# Fitting a minibinder to a protein-disulfide reductase

The site on this protein-disulfide reductase from *Macrostomum lignano* posed a problem of mixed chemistry. Nonpolar side chains on its helices lay beside glutamates, lysines and loops with exposed backbone. A binder had to cover the greasy surface without stranding the polar groups around it.

Target sequence: MSAKITPLSLTVQDKARNVHKGSDVFKGKKIMLYFSAHWCPPCRTFTPALALFYEEAKASHPNLECVFVSCDRDEASMLSYFNESHGDYYVLPFNSEERTGLAKQYQVSGIPCLIVVDEEGKVLKPNAREDVQKGNFAAINQW

The starting binder had 65 residues and met the site with two helices and the loop between them: MSEDEIILERLLQIKRAISRTLFQLMQAFADSDDPEDQEFLDIGIEQFMFIRKIIRKYEKRVANQ

All structures and effects described here are predictions from a structural model, and none was verified by experiment. Each round mutated the parent sequence, meaning the best design up to that point. Mutated positions always belong to the binder.

## Round 1: isoleucine 45 to leucine

Ile45, in the second helix, packed against target Pro48 and Ala49. When leucine was put in its place, predicted affinity rose, and the mutation was carried forward.

Leu45 touched the same residues, while binder Phe23 gained target Leu52 and binder Met26 traded Leu52 for Ala49. Leucine branches farther from the backbone and suits helices better, which may have let the nonpolar cluster settle.

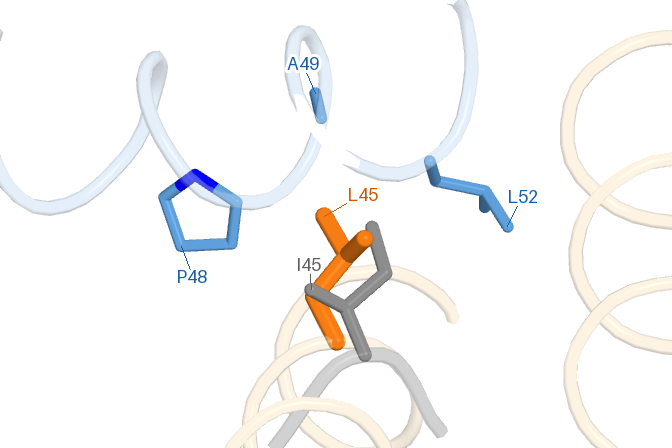
Isoleucine 45 to leucine near target Pro48, Ala49 and Leu52, with the old side chain gray, the new one orange and target residues blue. Only one of the repeated predictions is pictured each time, with dashes for its possible hydrogen bonds; the text follows the consensus of the predictions, so the two can differ.

## Round 2: arginine 56 to tyrosine

Arg56, in the second helix, hydrogen-bonded to the backbone of target Asn83 and Glu84 and rested against Glu84, though it also lay near the like charge of target Lys15. With tyrosine there, predicted affinity stood below that of the parent sequence, which was retained.

Tyr56 only grazed Asn83. The lost hydrogen bonds apparently outweighed any relief from charge repulsion.

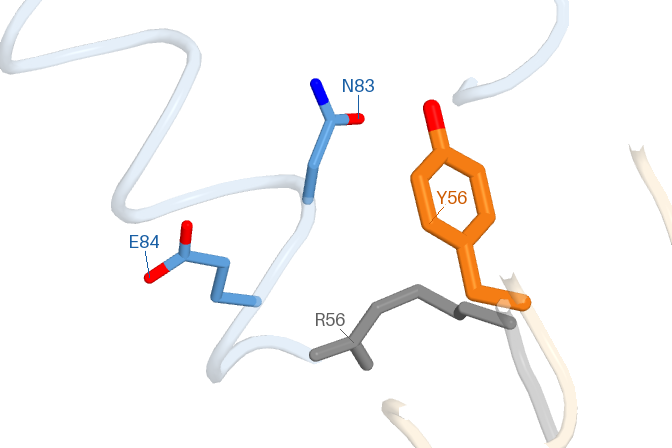
Arginine 56 to tyrosine beside target Asn83 and Glu84.

## Round 3: glutamine 27 to leucine

Gln27, in the first helix, lay against target Gly135 and hydrogen-bonded to its backbone. Predicted affinity after the change to leucine was sharply reduced, and glutamine stayed.

Leu27 hardly reached target Lys134 and Gly135, and binder Phe23 and Met26 lost some packing. Leucine's side chain cannot hydrogen-bond, so the helix probably lost an anchor.

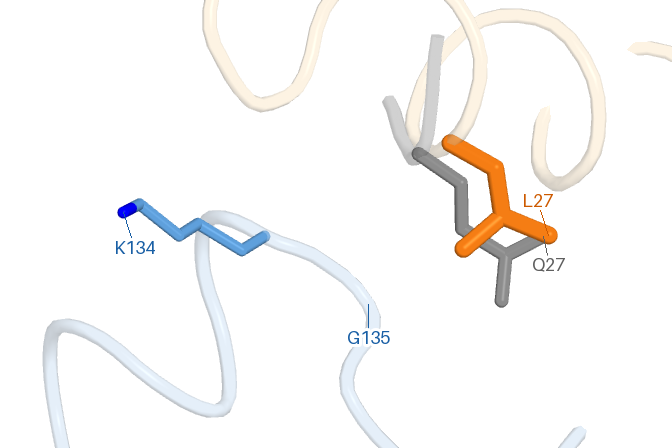
Glutamine 27 to leucine beside target Lys134 and Gly135.

## Round 4: leucine 22 to tyrosine

Leu22, in the first helix, packed against target Leu52. Compared with the parent sequence, the binder carrying tyrosine showed a large loss of predicted affinity and was dropped.

The model could not place it reliably on the target. A bulky, hydroxyl-tipped ring may not have fitted here, but there were no dependable contacts to confirm that.

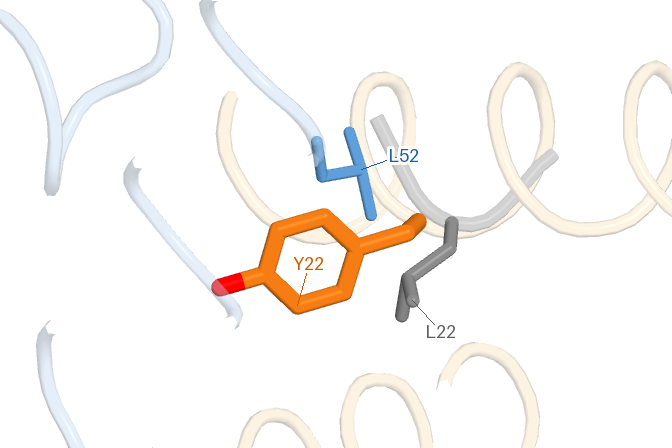
Leucine 22 to tyrosine near target Leu52.

## Round 5: arginine 56 to asparagine

Arg56 still reached the backbone of target Asn83 and Glu84. What asparagine did to predicted binding was reduce it, so arginine remained.

Asn56 made no lasting contact, and binder Met26 slipped off target Lys134 and Gly135. Together with the tyrosine result, this suggested that a hydrogen-bond donor alone was insufficient without arginine's long, flexible, charged arm.

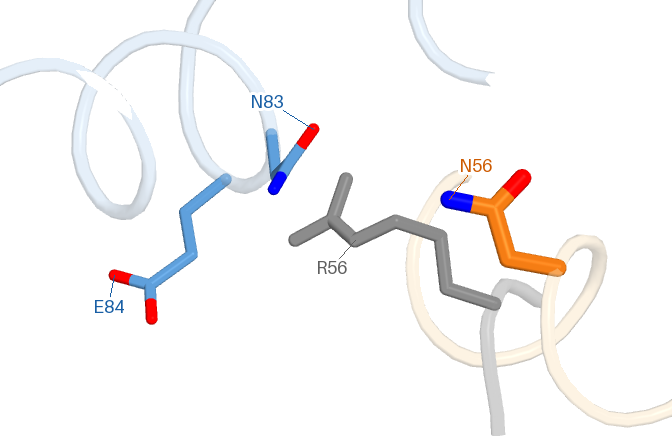
Arginine 56 to asparagine near target Asn83 and Glu84.

## Round 6: phenylalanine 23 to tyrosine

Phe23, in the first helix, sat among target Leu52, Phe53, Glu56, Gly135 and Phe137. When tyrosine was put there, predicted affinity fell, and the mutation was discarded.

Tyr23 kept only Phe137. Binder Gln27 lost its hold on target Gly135, and binder Met26 left target Lys134. The added hydroxyl seemed hard to accommodate without disturbing neighboring contacts.

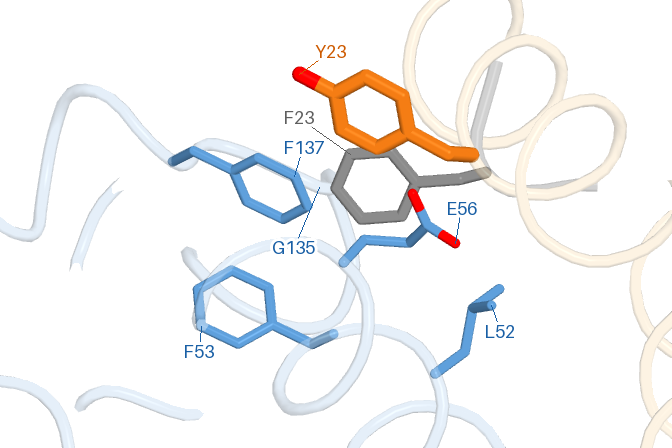
Phenylalanine 23 to tyrosine among target Leu52, Phe53, Glu56, Gly135 and Phe137.

## Round 7: glutamine 27 to glutamate and alanine 30 to valine

Gln27 bonded to the backbone of target Gly135, while Ala30, in the loop, touched target Lys134. After both mutations, predicted affinity stood far below that of the parent sequence, and neither was kept.

Val30 still met Lys134, but Glu27 found no stable partner, and packing by binder Phe23 and Met26 thinned. Charged glutamate cannot donate a hydrogen bond as glutamine does, a plausible cause, although valine's share could not be separated.

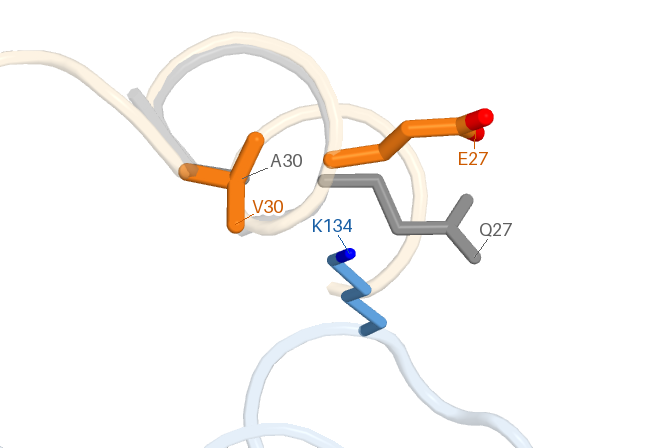
Glutamine 27 to glutamate and alanine 30 to valine, with the old binder laid onto the new pose and target Lys134 drawn.

## Round 8: arginine 20 to histidine

Arg20, in the first helix, formed a salt bridge with target Glu56. Predicted affinity after the change to histidine was essentially unchanged, and the parent sequence was retained.

His20 merely brushed Glu56. The bridge evidently contributed little, perhaps because water competes well for exposed charges.

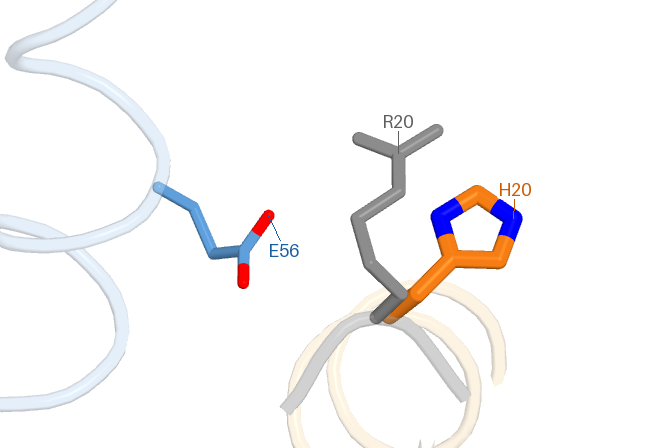
Arginine 20 to histidine beside target Glu56.

## Round 9: phenylalanine 48 to methionine

Phe48, in the second helix, covered target Ala51 and Leu52. Against the parent sequence, the methionine variant showed a steep loss of predicted affinity and was set aside.

Met48 held no consistent contact. Binder Arg52 gained a salt bridge with target Glu55 but lost its backbone bond to target His86, and binder Met49 left target Ser85. A broad, rigid ring probably supported this helix better than a flexible chain.

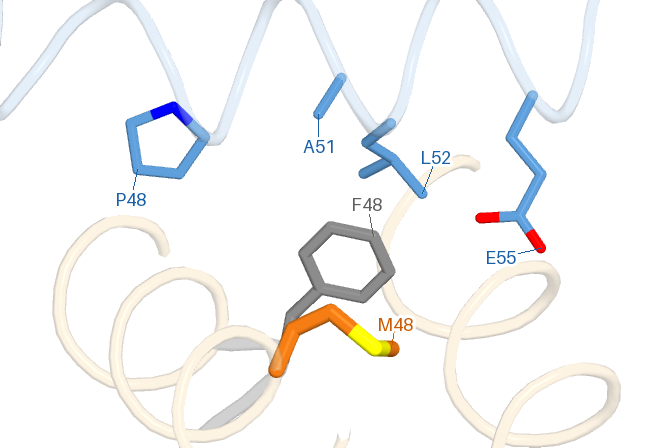
Phenylalanine 48 to methionine near target Pro48, Ala51, Leu52 and Glu55.

## Round 10: methionine 49 to arginine

Met49, in the second helix, packed against target Pro48 and Ser85. The arginine variant weakened predicted binding, so methionine stayed.

Arg49 lay against target Glu84 and Ser85 without forming a salt bridge, and binder Phe23 lost target Leu52 and Phe53. The charged side chain seemed to give up nonpolar cover of Pro48 for little return.

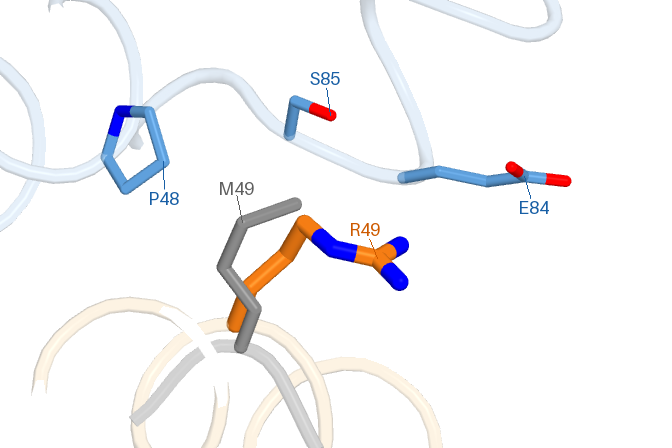
Methionine 49 to arginine near target Pro48, Glu84 and Ser85.

## Round 11: phenylalanine 23 to tyrosine and alanine 30 to tyrosine

Phe23 occupied the hollow around target Phe53 and Phe137, and Ala30 touched target Lys134. When tyrosine was put at both positions, predicted affinity fell, and the pair was rejected.

New polar contacts did form. Tyr23 hydrogen-bonded to the backbone of target Leu52 and Phe53, Tyr30 to target Glu130, and binder Ser19 to target Glu56, while binder Arg52 paired with target Glu55. Yet binder Gln27 again lost its bond to target Gly135. That loss may have mattered more, since new hydrogen bonds often just replace bonds to water.

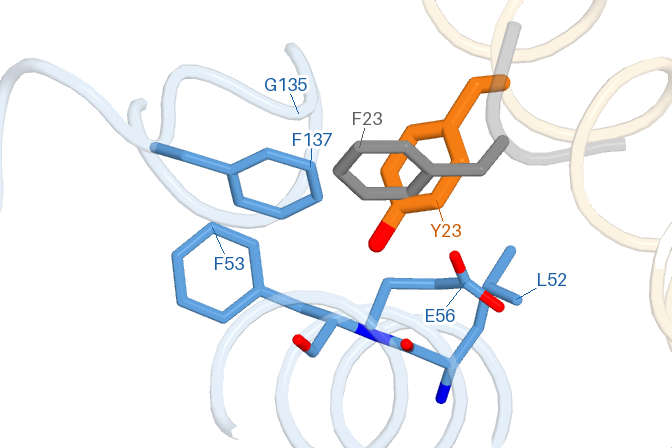
Phenylalanine 23 to tyrosine in the double mutant, among target Leu52, Phe53, Glu56, Gly135 and Phe137.

## Round 12: glutamine 27 to glycine

Gln27 tied the first helix to target Gly135. With glycine there, predicted affinity stood below that of the parent sequence, and glutamine was kept.

Gly27 scarcely touched target Lys134, and binder Met26 lost its contact there. Every replacement at position 27 had removed the backbone hydrogen bond, pointing to a need for glutamine's amide. The contacts did not establish why glycine cost less than leucine.

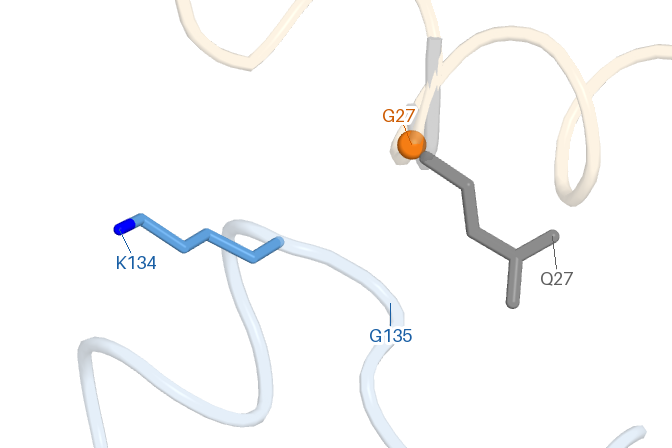
Glutamine 27 to glycine beside target Lys134 and Gly135.

## Round 13: leucine 45 to methionine and arginine 52 to lysine

Leu45 packed against target Pro48 and Ala49. Arg52, in the same helix, hydrogen-bonded to the backbone of target Ser85 and His86, close to target Lys15. Predicted affinity after the two mutations was greatly reduced, and both were dropped.

No trustworthy binding pose emerged. Methionine is more flexible than leucine, and lysine lacks arginine's spread of donors, but neither could be singled out.

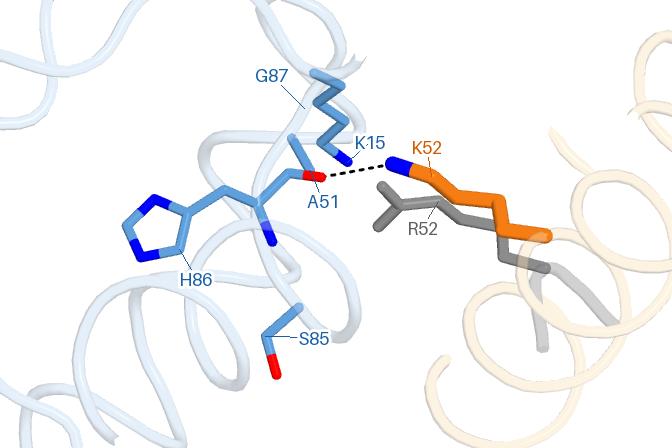
Arginine 52 to lysine near target Lys15, Ala51, Ser85, His86 and Gly87.

## Round 14: phenylalanine 23 to methionine

Phe23 contacted target Leu52, Phe53, Glu56, Gly135 and Phe137. Compared with the parent sequence, the binder carrying methionine showed a gain in predicted affinity and became the new parent.

Met23 kept all those partners, while binder Met26 lost target Lys134 and Gly135, so contacts alone did not explain the gain. A pliable nonpolar chain may have fitted the hollow more comfortably than either aromatic ring.

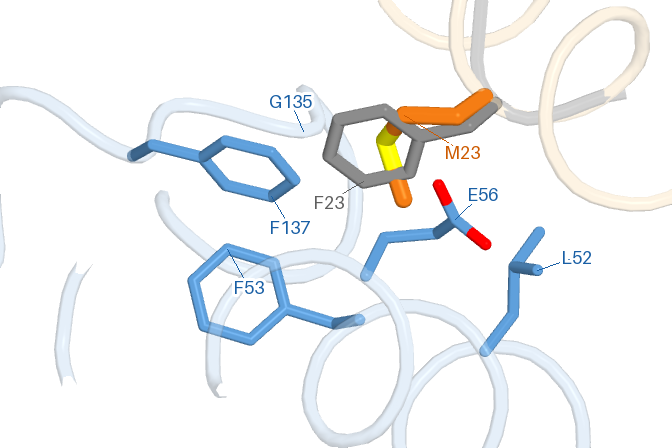
Phenylalanine 23 to methionine among target Leu52, Phe53, Glu56, Gly135 and Phe137.

## Round 15: methionine 26 to valine and aspartate 33 to lysine

Met26, in the first helix, now touched target Leu52 and Gln133, whereas Asp33, in the loop, had no regular partner. Together, the mutations improved predicted binding, and both were carried forward.

Val26 packed against target Lys134, and Lys33 stayed clear of the target. A compact side chain may have seated the helix better, or the charge reversal may have acted indirectly. Neither was tested alone.

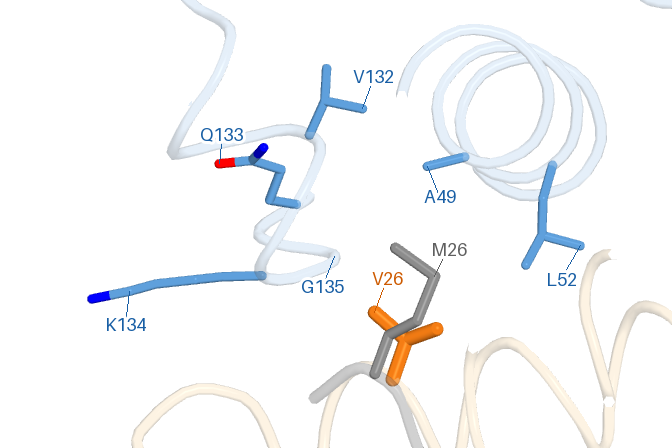
Methionine 26 to valine near target Ala49, Leu52, Val132, Gln133, Lys134 and Gly135.

## Round 16: phenylalanine 48 to histidine and arginine 56 to phenylalanine

Phe48 covered target Ala51 and Leu52, while Arg56 bonded to the backbone of target Asn83 and leaned on Glu84. When both mutations were put in, predicted affinity fell steeply, and the parent sequence was retained.

The model found no dependable placement. A polar ring over nonpolar surface and the loss of arginine's donors could each have contributed, consistent with the earlier losses at both positions.

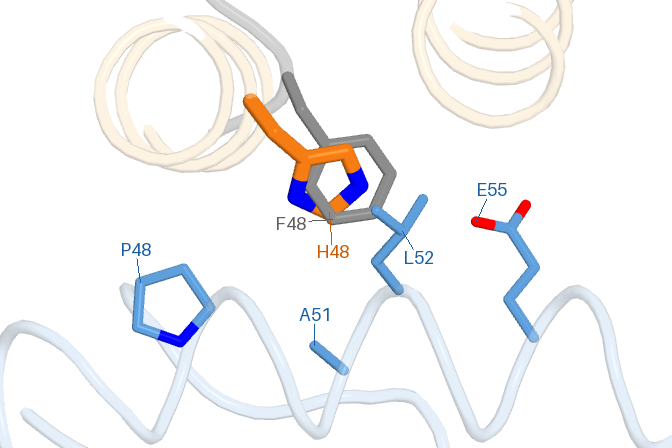
Phenylalanine 48 to histidine near target Pro48, Ala51, Leu52 and Glu55.

## The resulting binder

The best design combined Met23, Val26, Lys33 and Leu45. Its predicted binding was far better than that of the starting design, and its interface was modelled with confidence.

Its sequence: MSEDEIILERLLQIKRAISRTLMQLVQAFADSKDPEDQEFLDIGLEQFMFIRKIIRKYEKRVANQ

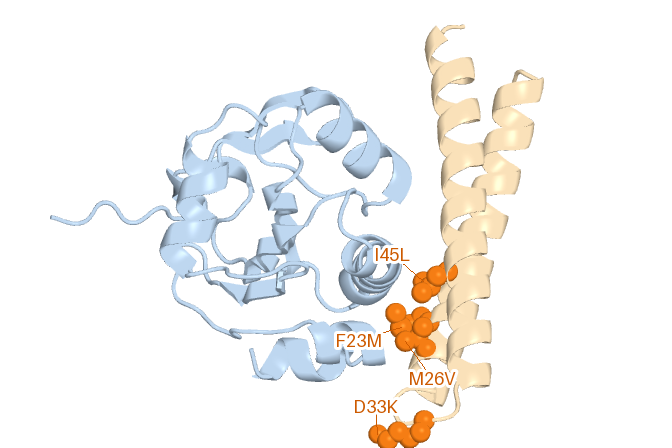
The whole final complex, with the target pale blue, the binder pale orange and side chains that differ from the start as orange spheres.

## What this target wanted from a binder

The predictions favored a closely fitted nonpolar core around target Leu52, built from binder Leu22, Met23, Leu45 and Phe48, with Met49 covering target Pro48. Shape mattered by position: flexible methionine suited 23, whereas 48 preferred phenylalanine's ring. Val26 and Lys33 were supported only as a pair.

Around that core, the predictions favored side chains that reached the target's backbone: binder Gln27 to Gly135, Arg56 to Asn83 and, less certainly, Arg52 to His86. The salt bridge from binder Arg20 appeared dispensable. They argued against tyrosine at binder positions 22 and 23, arginine at 49, and giving up Gln27's backbone bond, even in exchange for new polar contacts elsewhere.